Scientist: The target is DotD from Paracidovorax wautersii: MSDEQAVPATARIDIDYVGPVENATRLLSRRLGWDFNVAGKKRSEVIVSLRHEQQDSVTILRDIGTQCGQRCDVHVEVVEGGKSSVALSYRD

The starting nanobody, numbered sequentially like the target, is: QVQLVETGGGLVQPGGSLRLSCTASGFYISFAVMTWYRQAPGKQRELVAVINGFDGSTNYTDSVRGRFTISRDNTKNMVYLQMNSLKPEDTAVYYCNVKGRNSWGQGTQVTVSS

This is the structural model for those sequences.
Amino acid sequence: MSDEQAVPATARIDIDYVGPVENATRLLSRRLGWDFNVAGKKRSEVIVSLRHEQQDSVTILRDIGTQCGQRCDVHVEVVEGGKSSVALSYRD
Amino acid sequence: QVQLVETGGGLVQPGGSLRLSCTASGFYISFAVMTWYRQAPGKQRELVAVINGFDGSTNYTDSVRGRFTISRDNTKNMVYLQMNSLKPEDTAVYYCNVKGRNSWGQGTQVTVSS
């Protein structure tokens, strides 16, 4: 987190975003101070629509995963005492 | 509790500049859609500028495009409105807000007059 303070995963946040899944997932992971990895080959652009009020970040990440459908998966690993991570995996 | 505090207003001559600040507390602006509105006496509030805190995109009402710039500082949890080339019709109380909420501060008065 080089240029902004990390937001706790339990914070309640408002978000309104429409755009590529990779951008949404990367930006959210960066704001949490978590590692972000992308795996697999992107076949097409996956667009997500995120509209939340007073929502925790893990629930928002789950919503992204739901909107992926069969095109990708979002995996969240919370590590107490270590670095948590998010992985976006495109399906073949 | 969501709170928004606007500062930086004042009296300026036509053609002058002001920078408004909005300090947000109770939520993180880095995800939110933040807005500036203005309200002249006897008129409804009108949208001035929008910044999507998540992806940084901006938009403006036509009457201010090219003269006003919305920006943010996520570290300070602050939103700014740089107002250049001010005109008498820009005279209003300016408010910041977060999209989807009805939490208004007191605003800051901008008066543009000779």
């Amino acid at each position: 987190m080089s240029d902004e303070q990390a937001v706790p995963a339990t914070a309640r946040i408002d978000i309104d975003y429409v755009g590529p899944v990779e951008n949404a997932t990367r930006l959210l992971s960066r704001r949490l101070g978590w590692d972000f990895n992308v795996a697999g080959k992107k076949r097409s652009e996956v667009i997500v629509s995120l509209r939340h009020e007073q929502q925790d970040s893990v629930t928002i990440l789950r919503d992204i995963g739901t909107q992926c459908g069969q095109r990708c998966d979002v995996h969240v690993e919370v590590v107490e005492g270590g670095k948590s991570s998010v992985a976006l995996s495109y399906r073949d | 509790q969501v709170q928004l505090v606007e500062t930086g207003g004042g009296l300026v001559q036509p053609g002058g500049s002001l920078r408004l600040s909005c300090t947000a507390s109770g939520f993180y602006i880095s995800f939110a859609v933040m807005t500036w509105y203005r309200q002249a006496p006897g008129k409804q509030r009108e949208l001035v500028a929008v910044i999507n805190g998540f992806d940084g995109s901006t938009n403006y009402t036509d009457s201010v495009r090219g003269r006003f710039t919305i920006s943010r500082d996520n570290t300070k949890n602050m939103v700014y409105l740089q107002m250049n080339s001010l005109k008498p019709e820009d005279t209003a109380v300016y408010y910041c807000n977060v999209k989807g909420r009805n939490s208004w501060g007191q605003g800051t008065q901008v008066t543009v007059s000779s």

Colleague: None of these binders has been made or tested, so all structures and binding effects are predictions.

Scientist: In the binder's CDR1, the Ser30 backbone hydrogen-bonds to target Arg31, and Phe31 rests against target Val7, Ile13, Ile15, Leu28 and Arg31. Does S30Y with F31Y favour binding or disfavour it?

Colleague: It strongly disfavours predicted binding. No reliable complex emerges. Two tyrosines may crowd this largely nonpolar patch, but their effects can't be separated.

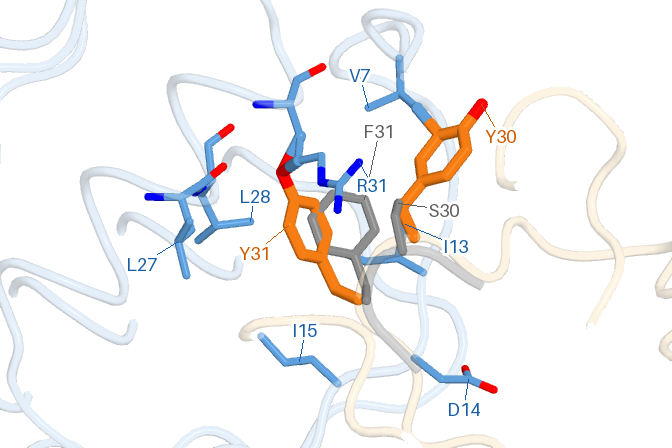
S30Y and F31Y, with old side chains gray and new ones orange, near target Val7, Ile13 and Arg31 in blue. Only one of the repeated predictions is pictured each time, with dashes for its possible hydrogen bonds; only those that persist from model to model count as bonds in the text.

Scientist: Is F31V alone, at that same patch, favourable or unfavourable?

Colleague: Favourable in the prediction, so it becomes the current lead. Val31 keeps target Val7, Ile13 and Arg31 and forms a backbone-to-backbone hydrogen bond with target Asp14. The smaller side chain may let the loop settle against that strand. This apparently outweighs losing contact with target Ala11, Ile15 and Leu28, along with the salt bridges from binder Lys99 and Arg101.

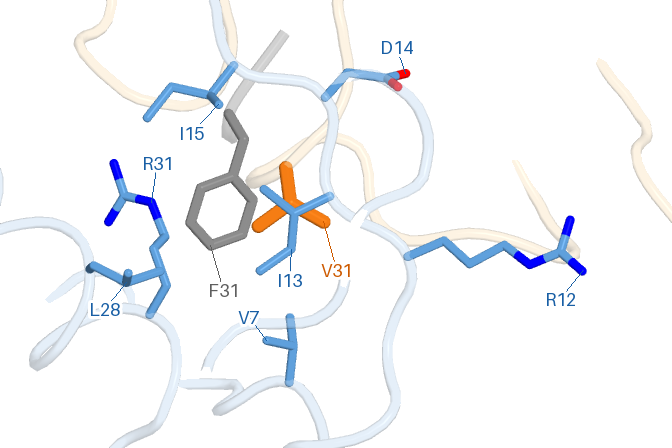
F31V beside target Val7, Ile13, Asp14 and Arg31.

Scientist: In CDR2, Asn52 hydrogen-bonds to the target's Asp16 backbone, and the Gly53 backbone to target Arg31. What happens with N52G and G53S?

Colleague: Predicted binding gets much weaker, with no dependable pose. Glycine lacks asparagine's bonding amide, and serine may restrict the loop's turn. Either could be responsible.

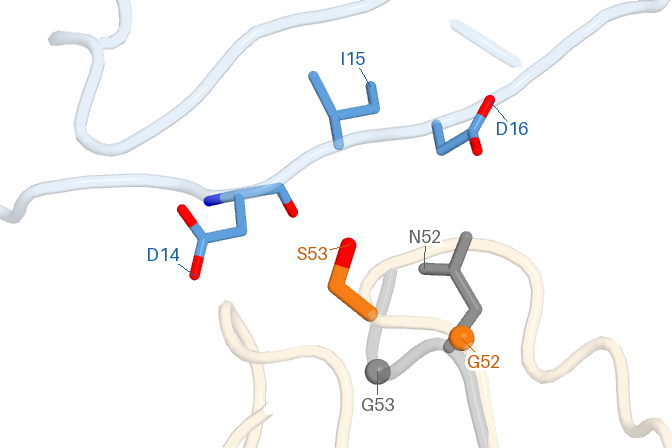
N52G and G53S laid onto the earlier pose, near target Asp14, Ile15 and Asp16.

Scientist: Binder Ala32 only grazes target Asp14. How does A32E affect recognition?

Colleague: Modelled recognition suffers badly, and the binder's placement becomes uncertain. A longer, negative side chain beside the target's aspartate probably brings repulsion or crowding.

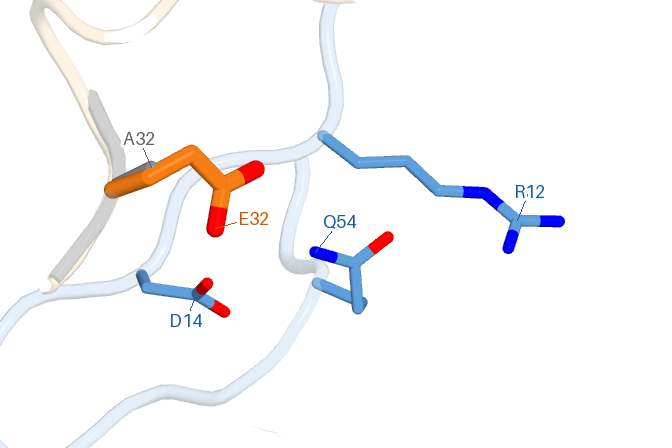
A32E laid onto the earlier pose, near target Arg12, Asp14 and Gln54.

Scientist: Binder Ser30 holds target Arg31 through its backbone. What is the expected affinity change for S30T?

Colleague: An increase is expected, and S30T joins F31V in the current lead. Thr30 lies against target Arg31, suggesting that its extra methyl group adds useful contact with little bulk.

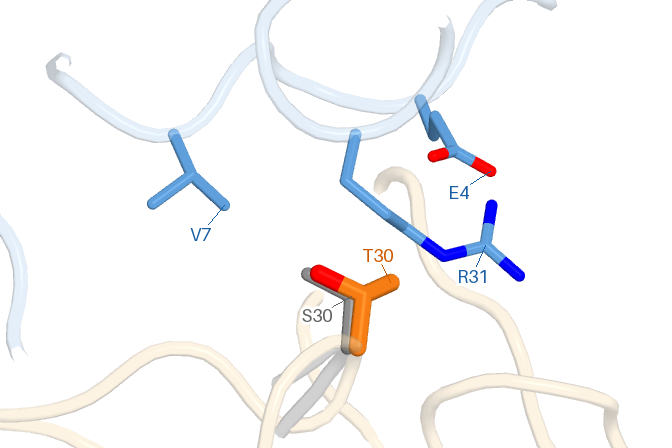
S30T beside target Glu4, Val7 and Arg31.

Scientist: Val98, in CDR3, has no lasting contact with the target. Is V98R something I'd regret ordering?

Colleague: No, it improves predicted binding and is carried forward. Arg98 forms a salt bridge with target Asp14 and a hydrogen bond to the target's Arg12 backbone. Its length and positive charge seem to engage partners that valine cannot.

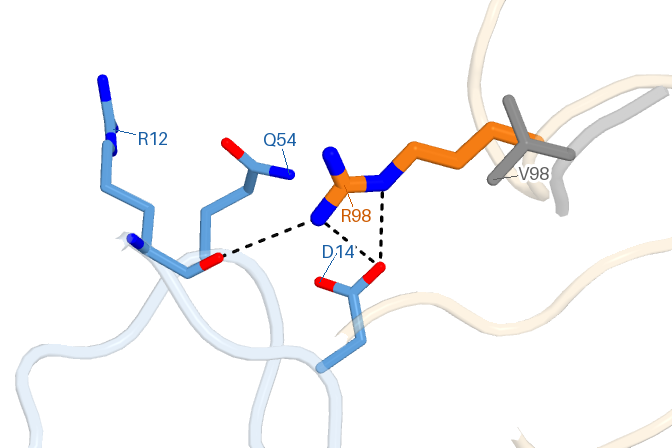
V98R beside target Arg12, Asp14 and Gln54.

Scientist: With Arg98 making those bonds, does R98L favour binding or disfavour it?

Colleague: It disfavours computed binding, so arginine stays. Leu98 merely brushes target Asp14, and binder Asn74 stops packing against target Glu4. Leucine offers neither charge nor side-chain hydrogen bonds, which suggests that this position rewards polar chemistry.

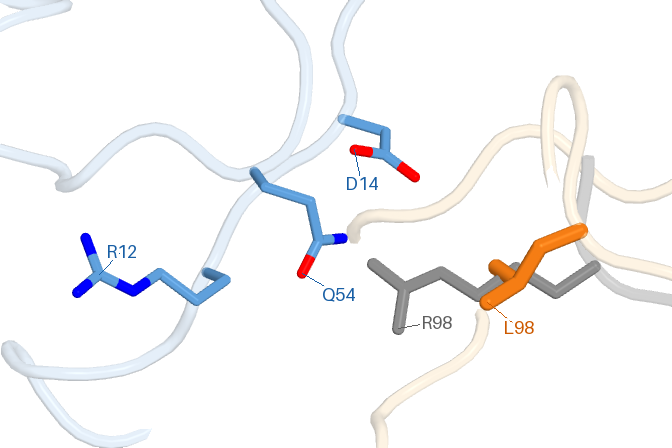
R98L beside target Arg12, Asp14 and Gln54.

Scientist: Binder Asn52 bonds to the target's Asp16 backbone, while binder Asp55 leans on target Tyr17. Is N52Q with D55R favourable or unfavourable?

Colleague: Very unfavourable, by prediction. No convincing complex forms. The longer amide could misplace the hydrogen bond, or the bulky charge reversal could disturb CDR2, but this variant can't tell us which.

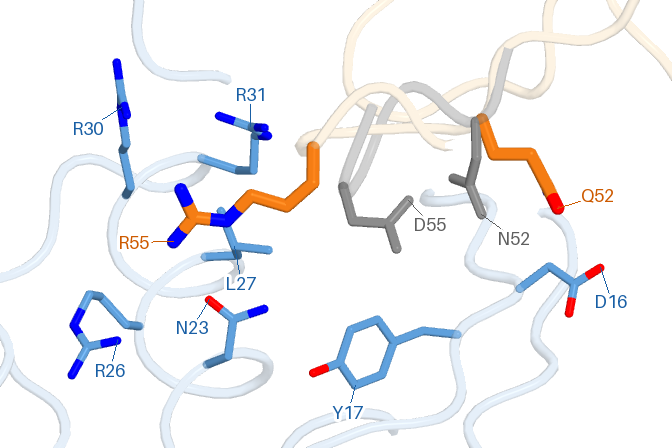
N52Q and D55R laid onto the earlier pose, near target Asp16, Tyr17, Arg26 and Arg30.

Scientist: Binder Val31 touches target Val7, Ile13 and Arg31 and pairs with the backbone of target Asp14, a residue that binder Ala32 just skims. What happens with V31Y and A32N?

Colleague: Modelled binding weakens sharply, leaving no trustworthy pose. Both replacements add bulk where CDR1 meets the target strand, so together they may push the backbones apart.

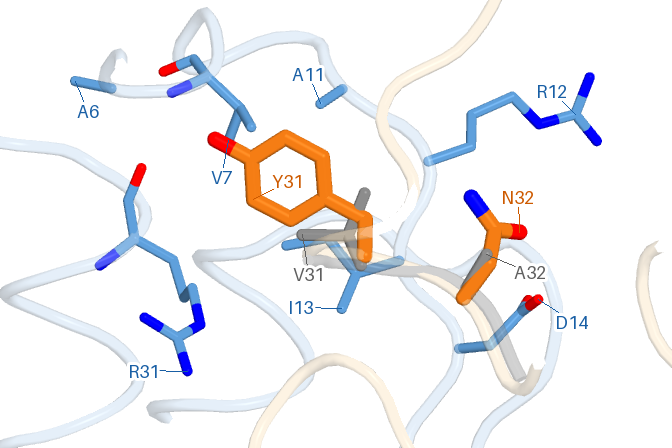
V31Y and A32N laid onto the earlier pose, near target Val7, Ile13 and Asp14.

Scientist: Returning to binder Asp55, against target Tyr17, can you help me understand the effect of D55N on recognition?

Colleague: Predicted recognition suffers greatly, and no clear binding position remains. Asparagine is nearly the same size, so the negative charge may matter, although the contact with target Tyr17 doesn't explain why.

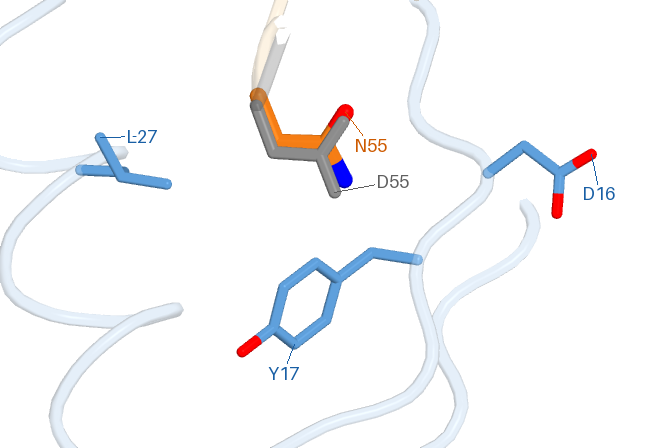
D55N laid onto the earlier pose, near target Asp16, Tyr17 and Leu27.

Scientist: Tyr28, in CDR1, sits against Val7 and Pro8 in a target loop. What affinity change is expected for Y28F?

Colleague: A large predicted decrease. Phe28 still touches both target residues, so the contacts don't account for it. The missing hydroxyl presumably matters in some other way.

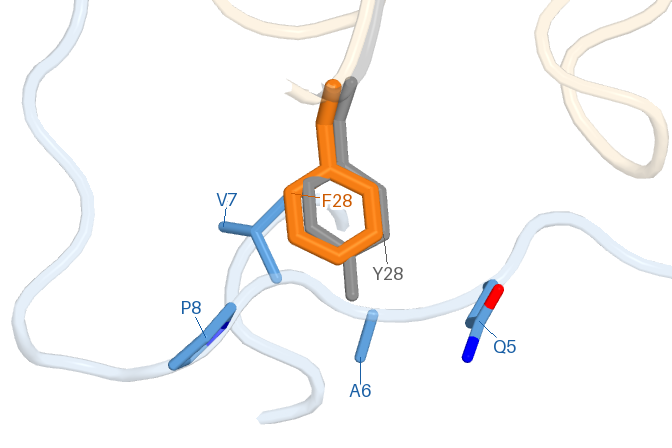
Y28F beside target Val7 and Pro8.

Scientist: Binder Val33 hardly reaches target Asp14, and binder Gly53 bonds through its backbone to target Arg31. Would I regret ordering V33T with G53R?

Colleague: Probably, since computed binding gets far worse and the pose is unresolved. Arginine may not fit where glycine sits, though the more polar threonine could also contribute.

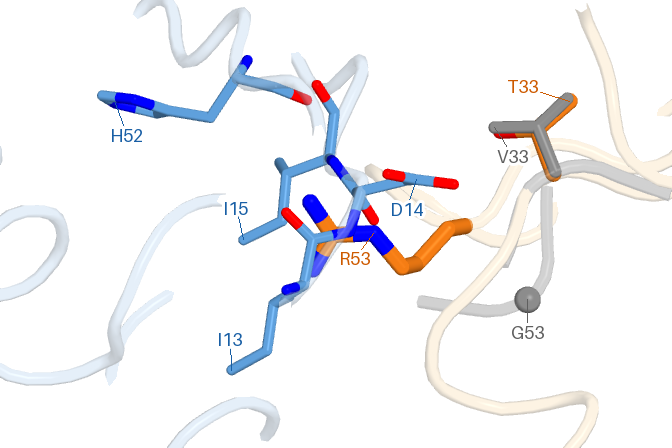
V33T and G53R laid onto the earlier pose, near target Asp14, Ile15 and His52.

Scientist: Binder Thr30 lies against target Arg31, and binder Phe54 nestles between the target's strand residues Ile15 and Tyr17 and helix residues Ala24, Leu27 and Leu28. Both also bond to that arginine through their backbones. Does T30W with F54Y favour binding or disfavour it?

Colleague: It heavily disfavours modelled binding, giving no credible complex. Tryptophan may be too large, and tyrosine may put a hydroxyl into a nonpolar pocket.

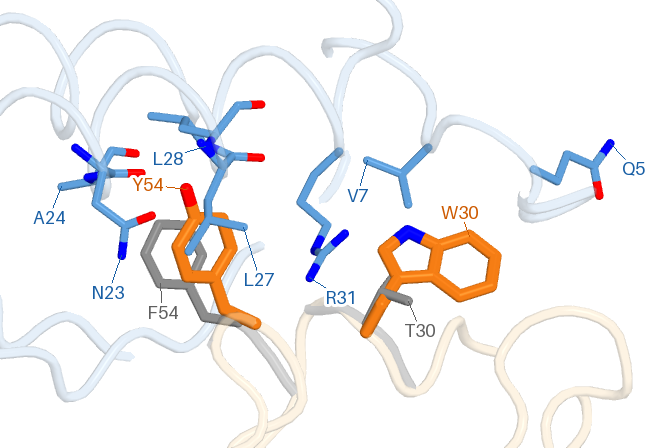
T30W and F54Y near target Ala24, Leu27, Leu28 and Arg31.

Scientist: Back at binder Tyr28, on target Val7 and Pro8, is Y28L favourable or unfavourable?

Colleague: Highly unfavourable in the prediction. Leu28 touches target Gln5 instead. Binder Val31 loses target Val7, and binder Arg98 loses its bond to target Arg12, although binder Arg101 gains one to target Gln54. Since phenylalanine also fares badly, the whole tyrosine side chain may help position CDR1.

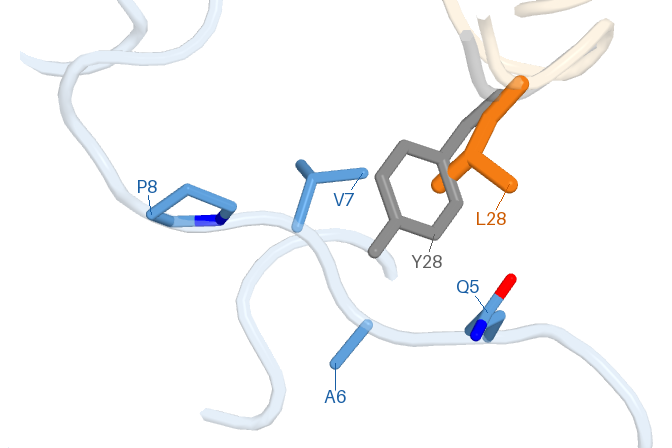
Y28L beside target Gln5, Val7 and Pro8.

Scientist: Binder Val31 contacts target Val7, Ile13, Asp14 and Arg31, while binder Arg98 holds target Arg12 and Asp14. What happens if we revert both, with V31F and R98V?

Colleague: Predicted binding gets much weaker, with no settled pose. Undoing two helpful replacements plausibly weakens the hold around target Asp14. That doesn't fully explain losing the pose, because this variant differs from the start only by S30T.

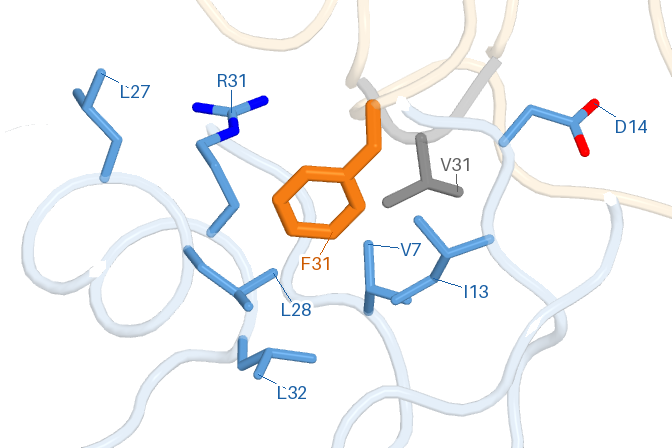
V31F beside target Val7, Ile13, Asp14 and Arg31.

Scientist: How does T30W alone affect recognition, given that binder Thr30 both touches and bonds to target Arg31?

Colleague: Computed recognition suffers severely, again without a reliable complex. Tryptophan is enough to do the damage, probably because the site has room for threonine but not a double ring. The effect of F54Y alone remains unknown.

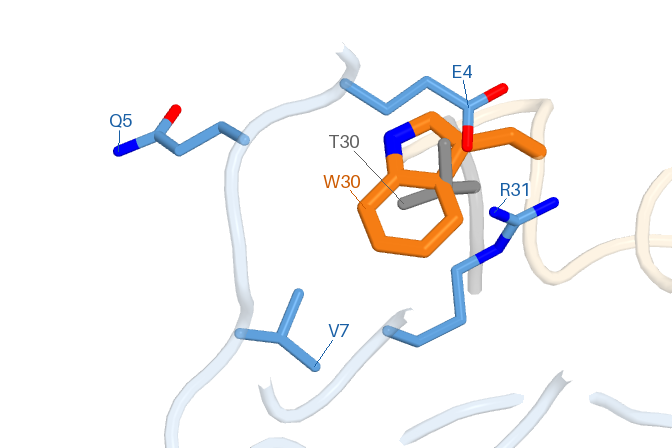
T30W beside target Glu4, Val7 and Arg31.

Scientist: Val33 in CDR1 only brushes target Asp14, and Lys99 in CDR3 has no stable partner on the target. What affinity change is expected for V33I with K99R?

Colleague: A predicted increase, making this the current lead. Ile33 presses against target Asp14 and hydrogen-bonds to it through its backbone, while Arg99 forms a salt bridge with target Asp16. Packing is lost between binder Thr30 and target Arg31, and between binder Asp55 and target Tyr17. A firmer hold on the acidic strand likely compensates, though neither replacement can be credited alone.

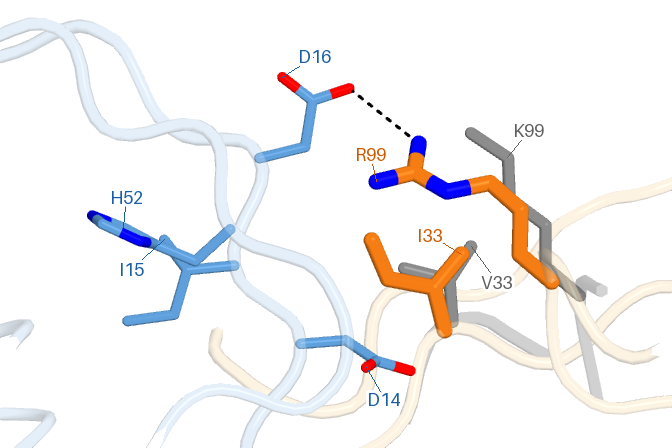
V33I and K99R beside target Asp14 and Asp16.

Scientist: Which design is best overall?

Colleague: The one carrying S30T, F31V, V33I, V98R and K99R, which has a confidently modelled interface and is predicted to bind far better than the start: QVQLVETGGGLVQPGGSLRLSCTASGFYITVAIMTWYRQAPGKQRELVAVINGFDGSTNYTDSVRGRFTISRDNTKNMVYLQMNSLKPEDTAVYYCNRRGRNSWGQGTQVTVSS

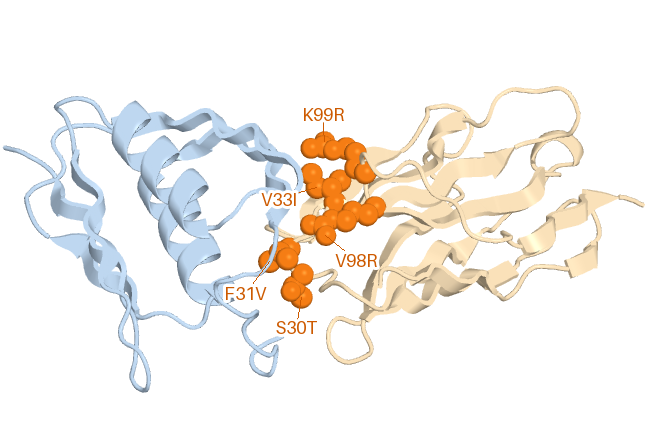
The final complex, with the target pale blue, the binder pale orange and the changed side chains as orange spheres.

Scientist: So what does this target want from a binder?

Colleague: The predictions favour a close fit along the target strand bearing Asp14 and Asp16. Binder arginines at 98 and 99 meet those charges, while binder Val31, Ile33 and Asn52 hydrogen-bond to the strand. Compact, branched side chains suit CDR1, with threonine at 30, valine at 31 and, at least alongside Arg99, isoleucine at 33.

They also favour keeping binder Phe54 in the nonpolar pocket between strand and helix, Tyr28 against the target loop, and aspartate at 55. The backbones of binder Thr30, Gly53 and Phe54 hold target Arg31.

In the binder, they argue against tryptophan at 30, glutamate at 32, leucine at 98 or 28, and even the conservative Y28F and D55N. Tyrosine at 31 and replacements at 52 to 54 look risky too, although that evidence comes only from paired changes.